# A helical minibinder against a DUF5615 domain

The starting design is a 92-residue minibinder that lays its first and third helices against a DUF5615 domain-containing protein from unclassified Chloroflexota.

Target sequence: MKLVLDEHYSYRIAEQLRGRGYDVVAVVEQSKRRELRDDVLFEWAQREGRVLLTENVKDFMPLHHVRVARSEQHCGLLLTSSSRFPRSRSGIGKLADAIAAFLEAHAYDDSVKGGVVWL

Starting binder: SEEEVFELIEEISDIFAEIIDALIEMMNSGENREEKEKEVEELEKEFKEAKKKLEKKSEHDPPEAKSAKQLIKLMERVIEKQKKEVEEKLNN

Folding the sequences together gives this model.
Amino acid sequence: MKLVLDEHYSYRIAEQLRGRGYDVVAVVEQSKRRELRDDVLFEWAQREGRVLLTENVKDFMPLHHVRVARSEQHCGLLLTSSSRFPRSRSGIGKLADAIAAFLEAHAYDDSVKGGVVWL
Amino acid sequence: SEEEVFELIEEISDIFAEIIDALIEMMNSGENREEKEKEVEELEKEFKEAKKKLEKKSEHDPPEAKSAKQLIKLMERVIEKQKKEVEEKLNN
Repeated sequence: MKLVLDEHYSYRIAEQLRGRGYDVVAVVEQSKRRELRDDVLFEWAQREGRVLLTENVKDFMPLHHVRVARSEQHCGLLLTSSSRFPRSRSGIGKLADAIAAFLEAHAYDDSVKGGVVWL
Repeated sequence: SEEEVFELIEEISDIFAEIIDALIEMMNSGENREEKEKEVEELEKEFKEAKKKLEKKSEHDPPEAKSAKQLIKLMERVIEKQKKEVEEKLNN
């Protein structure tokens, strides 16, 4: 499973997870991708074969709905909250661990494909 | 219409996120518990109203109705799980 973190997340989370053997990138590591509109970012994640992690529930839940209602595939949407996983240094470690657990739980299935998971 | 359903999903998703944030705040603080419980109750009323609107506006388009129902169930399950976490934390 491949994952991309939206622009609100530090590249350090992606680096740590890659060091642990997971295929994770952050949008901020892509200089031309840092300020994409949400629909363009979602489309880009699909073309790259990546599940998108974001805390922006309001803006991405409708994008997921439109694809499902049109019987269009997407790689999956992973939602979280900064209240649950703060973006501070201590929160980054907890978020990285939660992402790793998610990737381990879904390593051998397509259950996230076309769906939404709450982290 | 598709546009109306899109906007209603934005609305219910925003209310959902507010409920989750309020529950996490209650779990972490412990102060003003009664006030925060009241806030969650009001947000849950808003969630139920948004749910009814979404169900009504999507009911005549089966693919939209199916997707909307699945998202509502997901949000309800997440809210319930978070409420259980709060209850366990505050009882220990």

Both helices rest on the target's helical stretch from Val57 to Arg70, then run past its strand residues Val116 and Trp118 to the loop holding Ser83 and Arg84. Every structure and binding effect here is computed, not measured. Each variant is built on the running best, initially the starting design, and compared with it.

## Along the target's helical face

What happens with Asp14→Ile/Asp21→Glu/Pro63→Val/Ser67→Ala? Asp14 lies against target Lys58, Asp21 hydrogen-bonds to target Ser81 and Ser83, Pro63 meets target Ala69, and Ser67 hydrogen-bonds to target His65 beside Val68.

Predicted binding is much weaker, and the binder sits differently. Glu21 now meets target Val57, Ile14 grazes target Lys58 and Pro62, Ala67 moves to target Ala69, and Val63 has no lasting contact. The lost hydrogen bonds may have helped to position the helices.

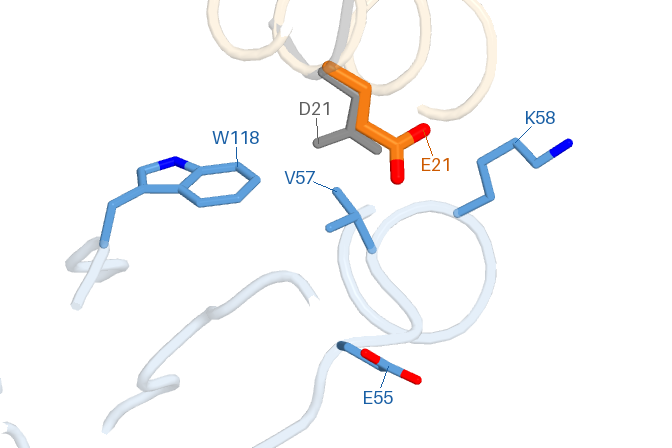
Asp21→Glu near target Glu55, Val57, Lys58 and Trp118, with the old side chain gray, the new one orange and target residues blue. Dashes in these pictures mark polar contacts in a single prediction; the text counts only contacts that most of the models share.

How does Ile9→Glu/Asp14→Tyr/Pro63→Leu/Ala68→Glu fare? Ile9 nestles against target Met61, Pro62 and His65, and Ala68 brushes that same histidine. Asp14 and Pro63 meet target Lys58 and Ala69.

This is a far poorer predicted binder, with no reliable placement. A carboxylate at 9 would be costly on such a nonpolar patch, though its effect is not isolated.

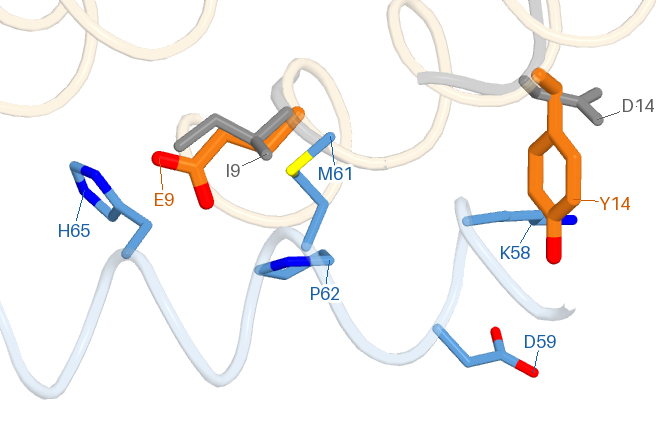
Ile9→Glu and Asp14→Tyr near target Lys58, Met61, Pro62 and His65.

What about Ile9→Met/Glu85→Tyr? Ile9 covers the target's Met61 patch, while Glu85 only skims target Arg84.

The pair is predicted to destabilize the complex greatly, leaving its arrangement uncertain. Flexible methionine may fit less snugly than branched isoleucine, but the tyrosine could also be responsible.

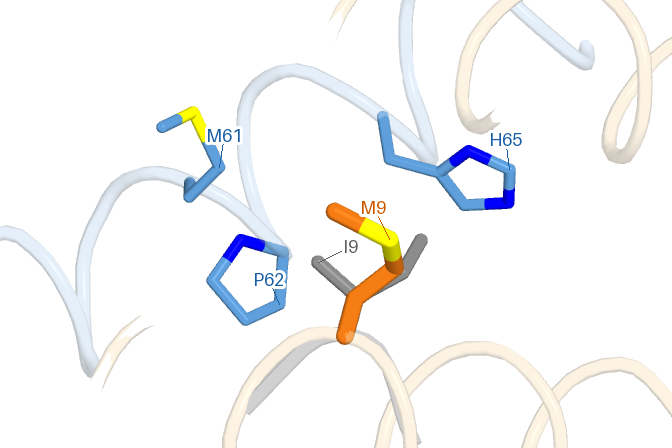
Ile9→Met beside target Met61, Pro62 and His65.

Where does Phe6→Leu/Ile20→His/Pro63→Lys/Glu64→Val lead? Phe6 spans target Pro62, Leu63 and Val66. Ile20, Pro63 and Glu64 lean on target Trp118, Ala69 and His65, respectively.

Predicted binding is far weaker. Leu6 no longer reaches target Leu63, and the other new side chains make only glancing contacts. Binder Asn28 gains a hydrogen bond to the backbone of target Ser83, but binder Glu2, Val5 and Glu10 lose contacts. Thinner nonpolar packing probably loosens the start of helix 1.

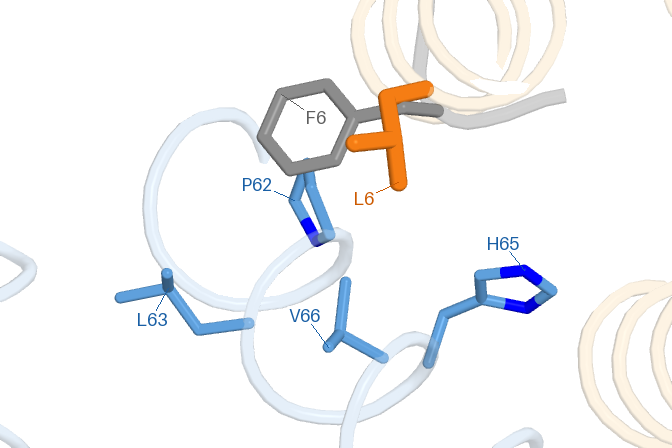
Phe6→Leu beside target Pro62, Leu63, His65 and Val66.

## The charged rim

What does Glu10→Arg/Gln82→Arg do? Glu10 touches target Pro62 and sits near the like charge of target Asp59. Gln82 hydrogen-bonds to target Arg84.

Predicted binding is about the same, so the starting design stays. Arg10 forms a salt bridge with target Asp59 and lies along Lys58, while Arg82 puts a positive charge near target Arg84. One repulsion is relieved and another created, and the effects may cancel.

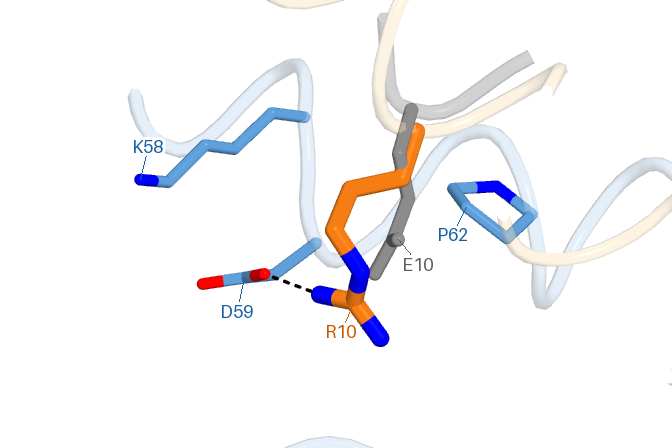
Glu10→Arg near target Lys58, Asp59 and Pro62.

And Glu2→Arg/Glu85→Arg? Glu2 makes a salt bridge with target Arg70, and Glu85 is in light contact with target Arg84.

Predicted binding hardly changes, and the variant is not kept. Arg2 finds no steady partner, Arg85 sits near the like charge of target Arg84, and binder Glu64 gains a hydrogen bond to target His65. These peripheral charges seem to matter little, perhaps because water screens them.

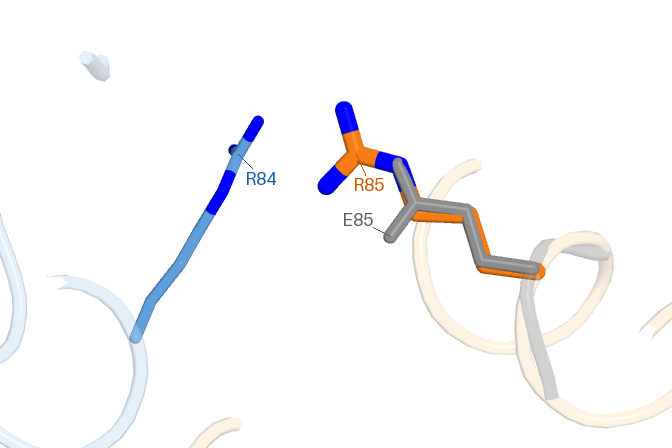
Glu85→Arg beside target Arg84.

What comes of Ala68→Gln/Glu85→Val? The old residues just brush target His65 and Arg84, respectively.

The variant is a much poorer predicted binder and has no dependable docking position. Such faint original contacts do not explain this. Glutamine might crowd the space at 68, or valine, a poor helix former, might unsettle helix 3.

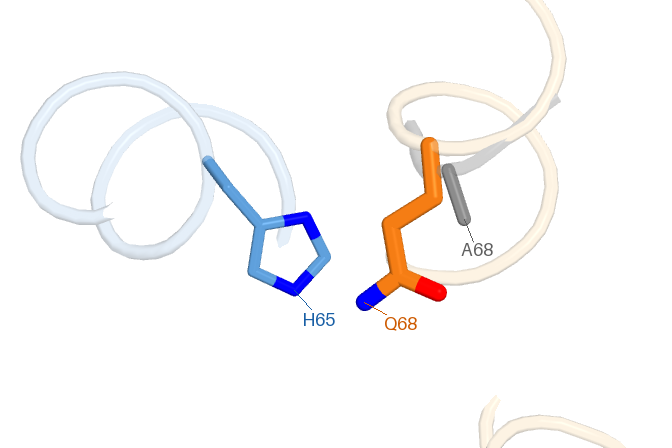
Ala68→Gln beside target His65.

## Around the target's Val57 and Met61

What follows from Glu2→Asp/Ile9→Met/Phe16→Tyr/Leu71→Gly? Glu2 pairs with target Arg70, Ile9 covers the Met61 patch, Phe16 contacts target Val57 and Trp118, and Leu71 contacts target Met61 and His64.

These substitutions are predicted to destabilize the complex severely, and no trustworthy structure emerges. Glycine removes a central side chain and tends to weaken a helix, while tyrosine adds a hydroxyl in nonpolar surroundings. Either could contribute, as could Met9.

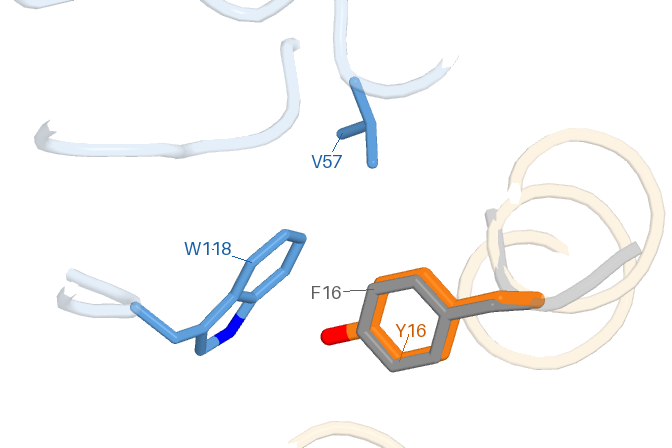
Phe16→Tyr beside target Val57 and Trp118.

How about Ile9→Leu/Asp14→Pro/Phe16→Leu/Leu71→Met? Ile9 and Leu71 flank target Met61, Asp14 meets target Lys58, and Phe16 reaches target Val57 and Trp118.

Predicted binding is much weaker, with the binder's position unresolved. Proline cannot donate a backbone hydrogen bond and probably disrupts helix 1, so little can be learned about the milder substitutions.

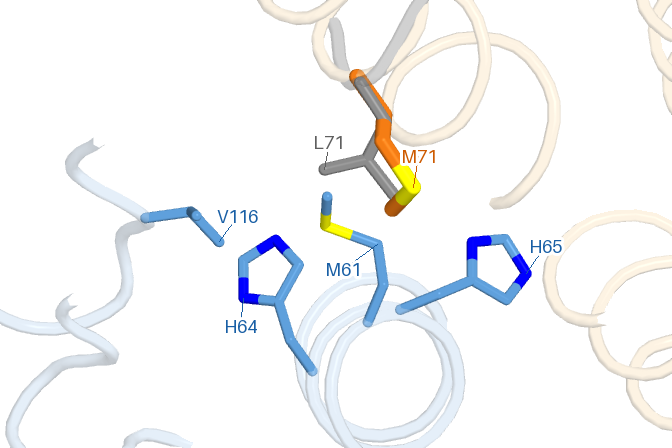
Leu71→Met near target Met61, His64, His65 and Val116.

What is the effect of Phe16→Lys/Asp21→Gly/Glu64→Lys/Leu71→Tyr? Phe16 and Leu71 make the central nonpolar contacts just described, Asp21 bonds to target Ser81 and Ser83, and Glu64 rests on target His65.

A far poorer predicted binder results, without a credible binding mode. Lysine would bring charge to the target's Val57 and Trp118, glycine removes the side-chain hydrogen bonds at 21, and tyrosine may be too bulky at 71.

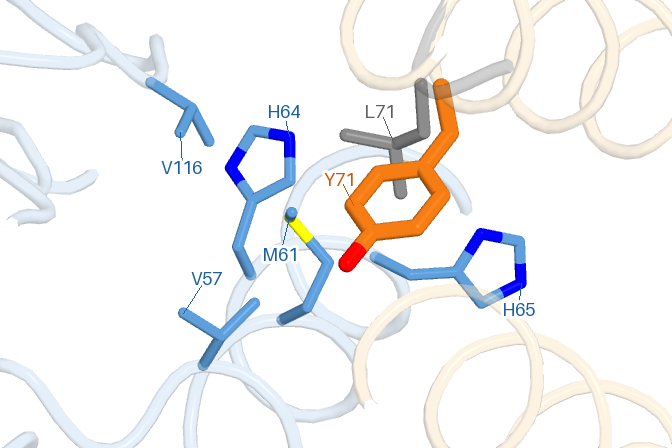
Leu71→Tyr near target Val57, Met61, His64, His65 and Val116.

What does Glu10→Phe/Ser13→Thr/Glu64→Arg/Ala68→Gly bring? Glu10 lies by target Asp59 and Pro62, Ser13 touches target Val57, and Glu64 and Ala68 border target His65.

Predicted binding is far weaker, and the model cannot place the binder with confidence. Added bulk at 10 and 13 may obstruct a close approach, and glycine may loosen helix 3, but no single cause stands out.

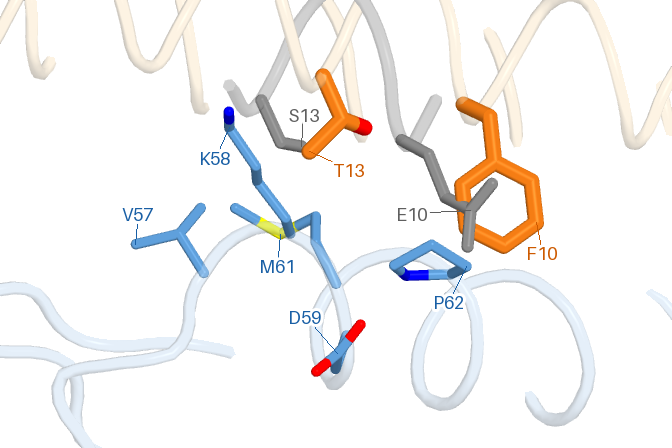
Ser13→Thr and Glu10→Phe near target Val57, Lys58, Asp59 and Pro62.

## From the target's Asp59 to its strands

What happens with Glu10→Lys/Val78→Ile? Glu10 faces the negative charge of target Asp59, and Val78 sits on target Trp118.

Predicted binding is stronger, and this variant becomes the running best. Lys10 makes a salt bridge with target Asp59 and contacts Lys58 and Pro62. Ile78 stays on target Trp118, and binder Ser13 now touches target Lys58. Turning repulsion into attraction plausibly helps, consistent with the possible cancellation seen with Arg10, although the larger Ile78 may share the credit.

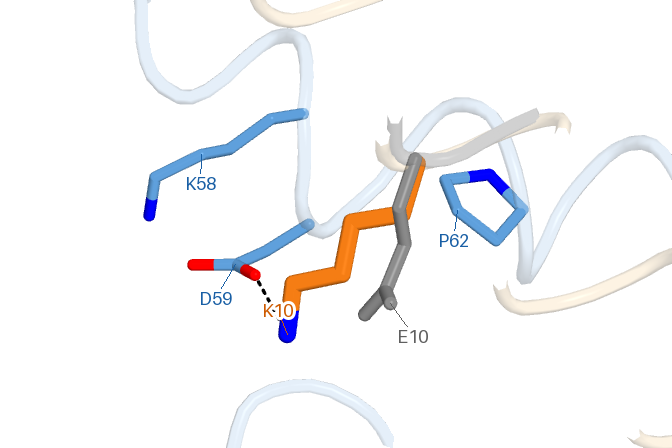
Glu10→Lys near target Lys58, Asp59 and Pro62.

How does Ile24→Val/Leu71→Ile/Leu74→Phe/Asn92→Gln compare? Ile24 meets target Ser83 and Arg84, Leu71 target Met61 and His64, and Leu74 target Val116. Asn92 has no regular target contact.

The set is predicted to stabilize the complex and is carried forward as the running best. Phe74 reaches target Met61, Leu79, Val116, Val117 and Trp118, while Ile71 adds target His65. Val24 keeps the same partners and Gln92 stays free. Binder Met75 now touches target Met61, although Ser13 loses target Lys58 and Asp21 loses its bond to target Ser81. The aromatic ring probably fills a nonpolar hollow more fully, but it is not tested alone.

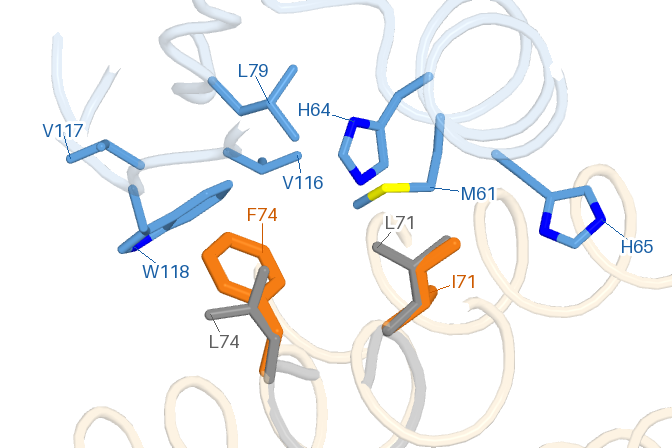
Leu71→Ile and Leu74→Phe among target Met61, His64, His65, Leu79, Val116, Val117 and Trp118.

What about Glu2→Gln/Lys10→Arg/Ser13→Glu/Glu85→Ala? In the running best, Glu2, Lys10 and Glu85 form salt bridges with target Arg70, Asp59 and Arg84, respectively, and Ser13 touches target Val57.

This is a much poorer predicted binder, whose placement is uncertain. Arg10 and the loss of both glutamates were tolerated in earlier variants, so suspicion falls on Glu13, a larger, charged side chain against a valine. Ala85 is not ruled out.

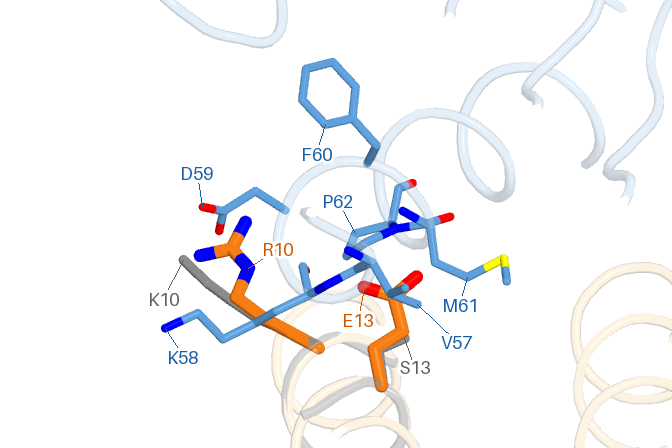
Ser13→Glu and Lys10→Arg near target Val57, Lys58, Asp59 and Met61.

Where does Asp14→Ile/Phe74→Leu leave the design? Asp14 lies along target Lys58, and Phe74 occupies the hollow between target Met61 and the strands.

Predicted binding is far weaker, and the binder shifts. Leu74 has no stable target contact, and Ile14 only grazes target Lys58 and Pro62. Losing the ring probably costs packing, yet the starting design docks with Leu74. Both variants carrying Ile14 change position, which suggests that Asp14 matters too.

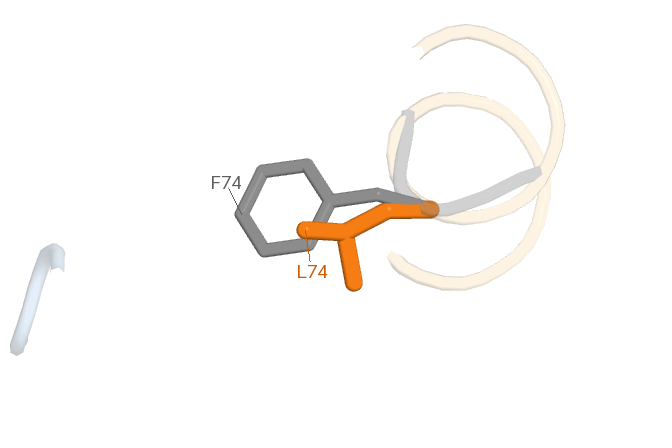
Close-up of the binder's Phe74→Leu substitution.

What does Phe6→Leu/Phe16→Gly/Ser67→Val/Phe74→Ser do? Phe6 covers target Pro62, Leu63 and Val66, Phe16 and Phe74 share target Trp118, and Ser67 hydrogen-bonds to target His65.

The changes are predicted to destabilize the complex sharply, and no convincing arrangement is found. Removing these rings and the serine hydroxyl likely strips away too much of the interface.

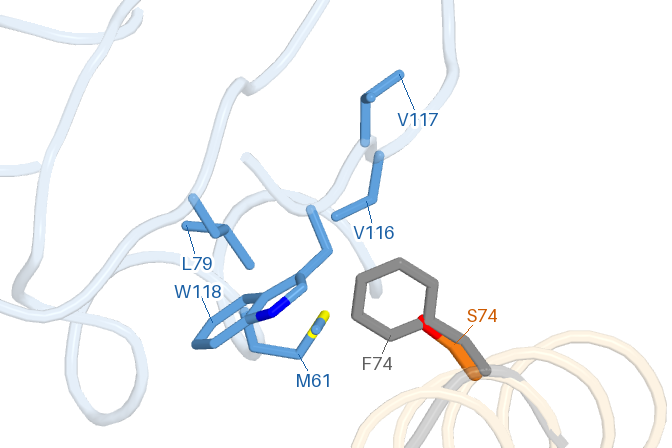
Phe74→Ser near target Met61, Leu79, Val116, Val117 and Trp118.

And Glu64→Asn/Ile71→Glu? Glu64 rests on target His65, and Ile71 fits against target Met61, His64 and His65.

Predicted binding is much weaker, with no reliable model of the complex. Burying a carboxylate beside target Met61 is the likelier cause, though Asn64 may contribute.

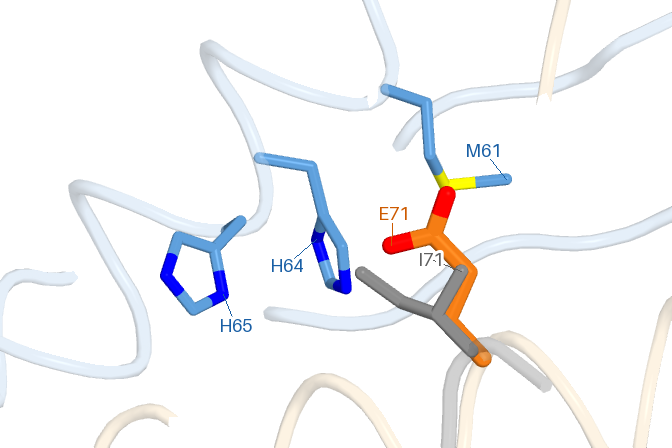
Ile71→Glu beside target Met61, His64 and His65.

## What this surface asks of a binder

The best design overall carries Glu10→Lys/Ile24→Val/Leu71→Ile/Leu74→Phe/Val78→Ile/Asn92→Gln. It is a better predicted binder than the start, and its interface is modelled with confidence.

Final binder: SEEEVFELIKEISDIFAEIIDALVEMMNSGENREEKEKEVEELEKEFKEAKKKLEKKSEHDPPEAKSAKQIIKFMERIIEKQKKEVEEKLNQ

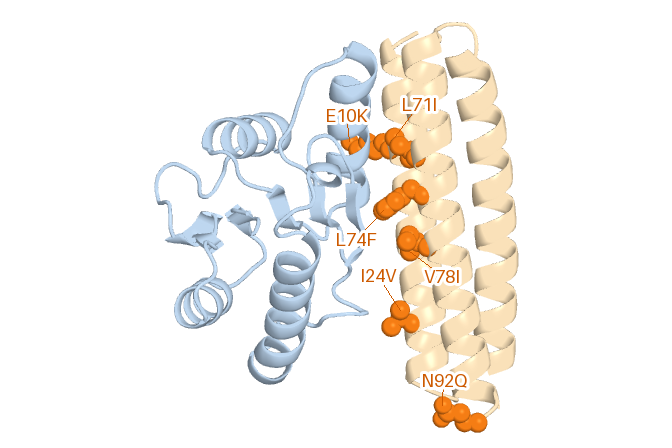
The final complex, with the target pale blue, the binder pale orange and side chains that differ from the start as orange spheres.

The predictions favor a nonpolar center: binder Ile9 and Ile71 around target Met61 and His65, Phe6 over target Pro62, Leu63 and Val66, and Phe16, Ile20 and Ile78 at target Trp118. An aromatic side chain at binder position 74 appears to suit the hollow by target Val116. Around this center they favor a positive charge at 10 facing target Asp59, small residues at 13 and 68, Asp14 beside target Lys58, and hydrogen bonds from Asp21 and Ser67 to target Ser83 and His65. The outer charges at binder positions 2 and 85 look less important, although uncharged residues at 85 appear only in much weaker predicted binders.

They disfavor charge at binder positions 9, 13, 16 and 71, smaller replacements for the phenylalanines, and glycine or proline introduced within the helices. Since every variant combines substitutions, each of these preferences remains an inference.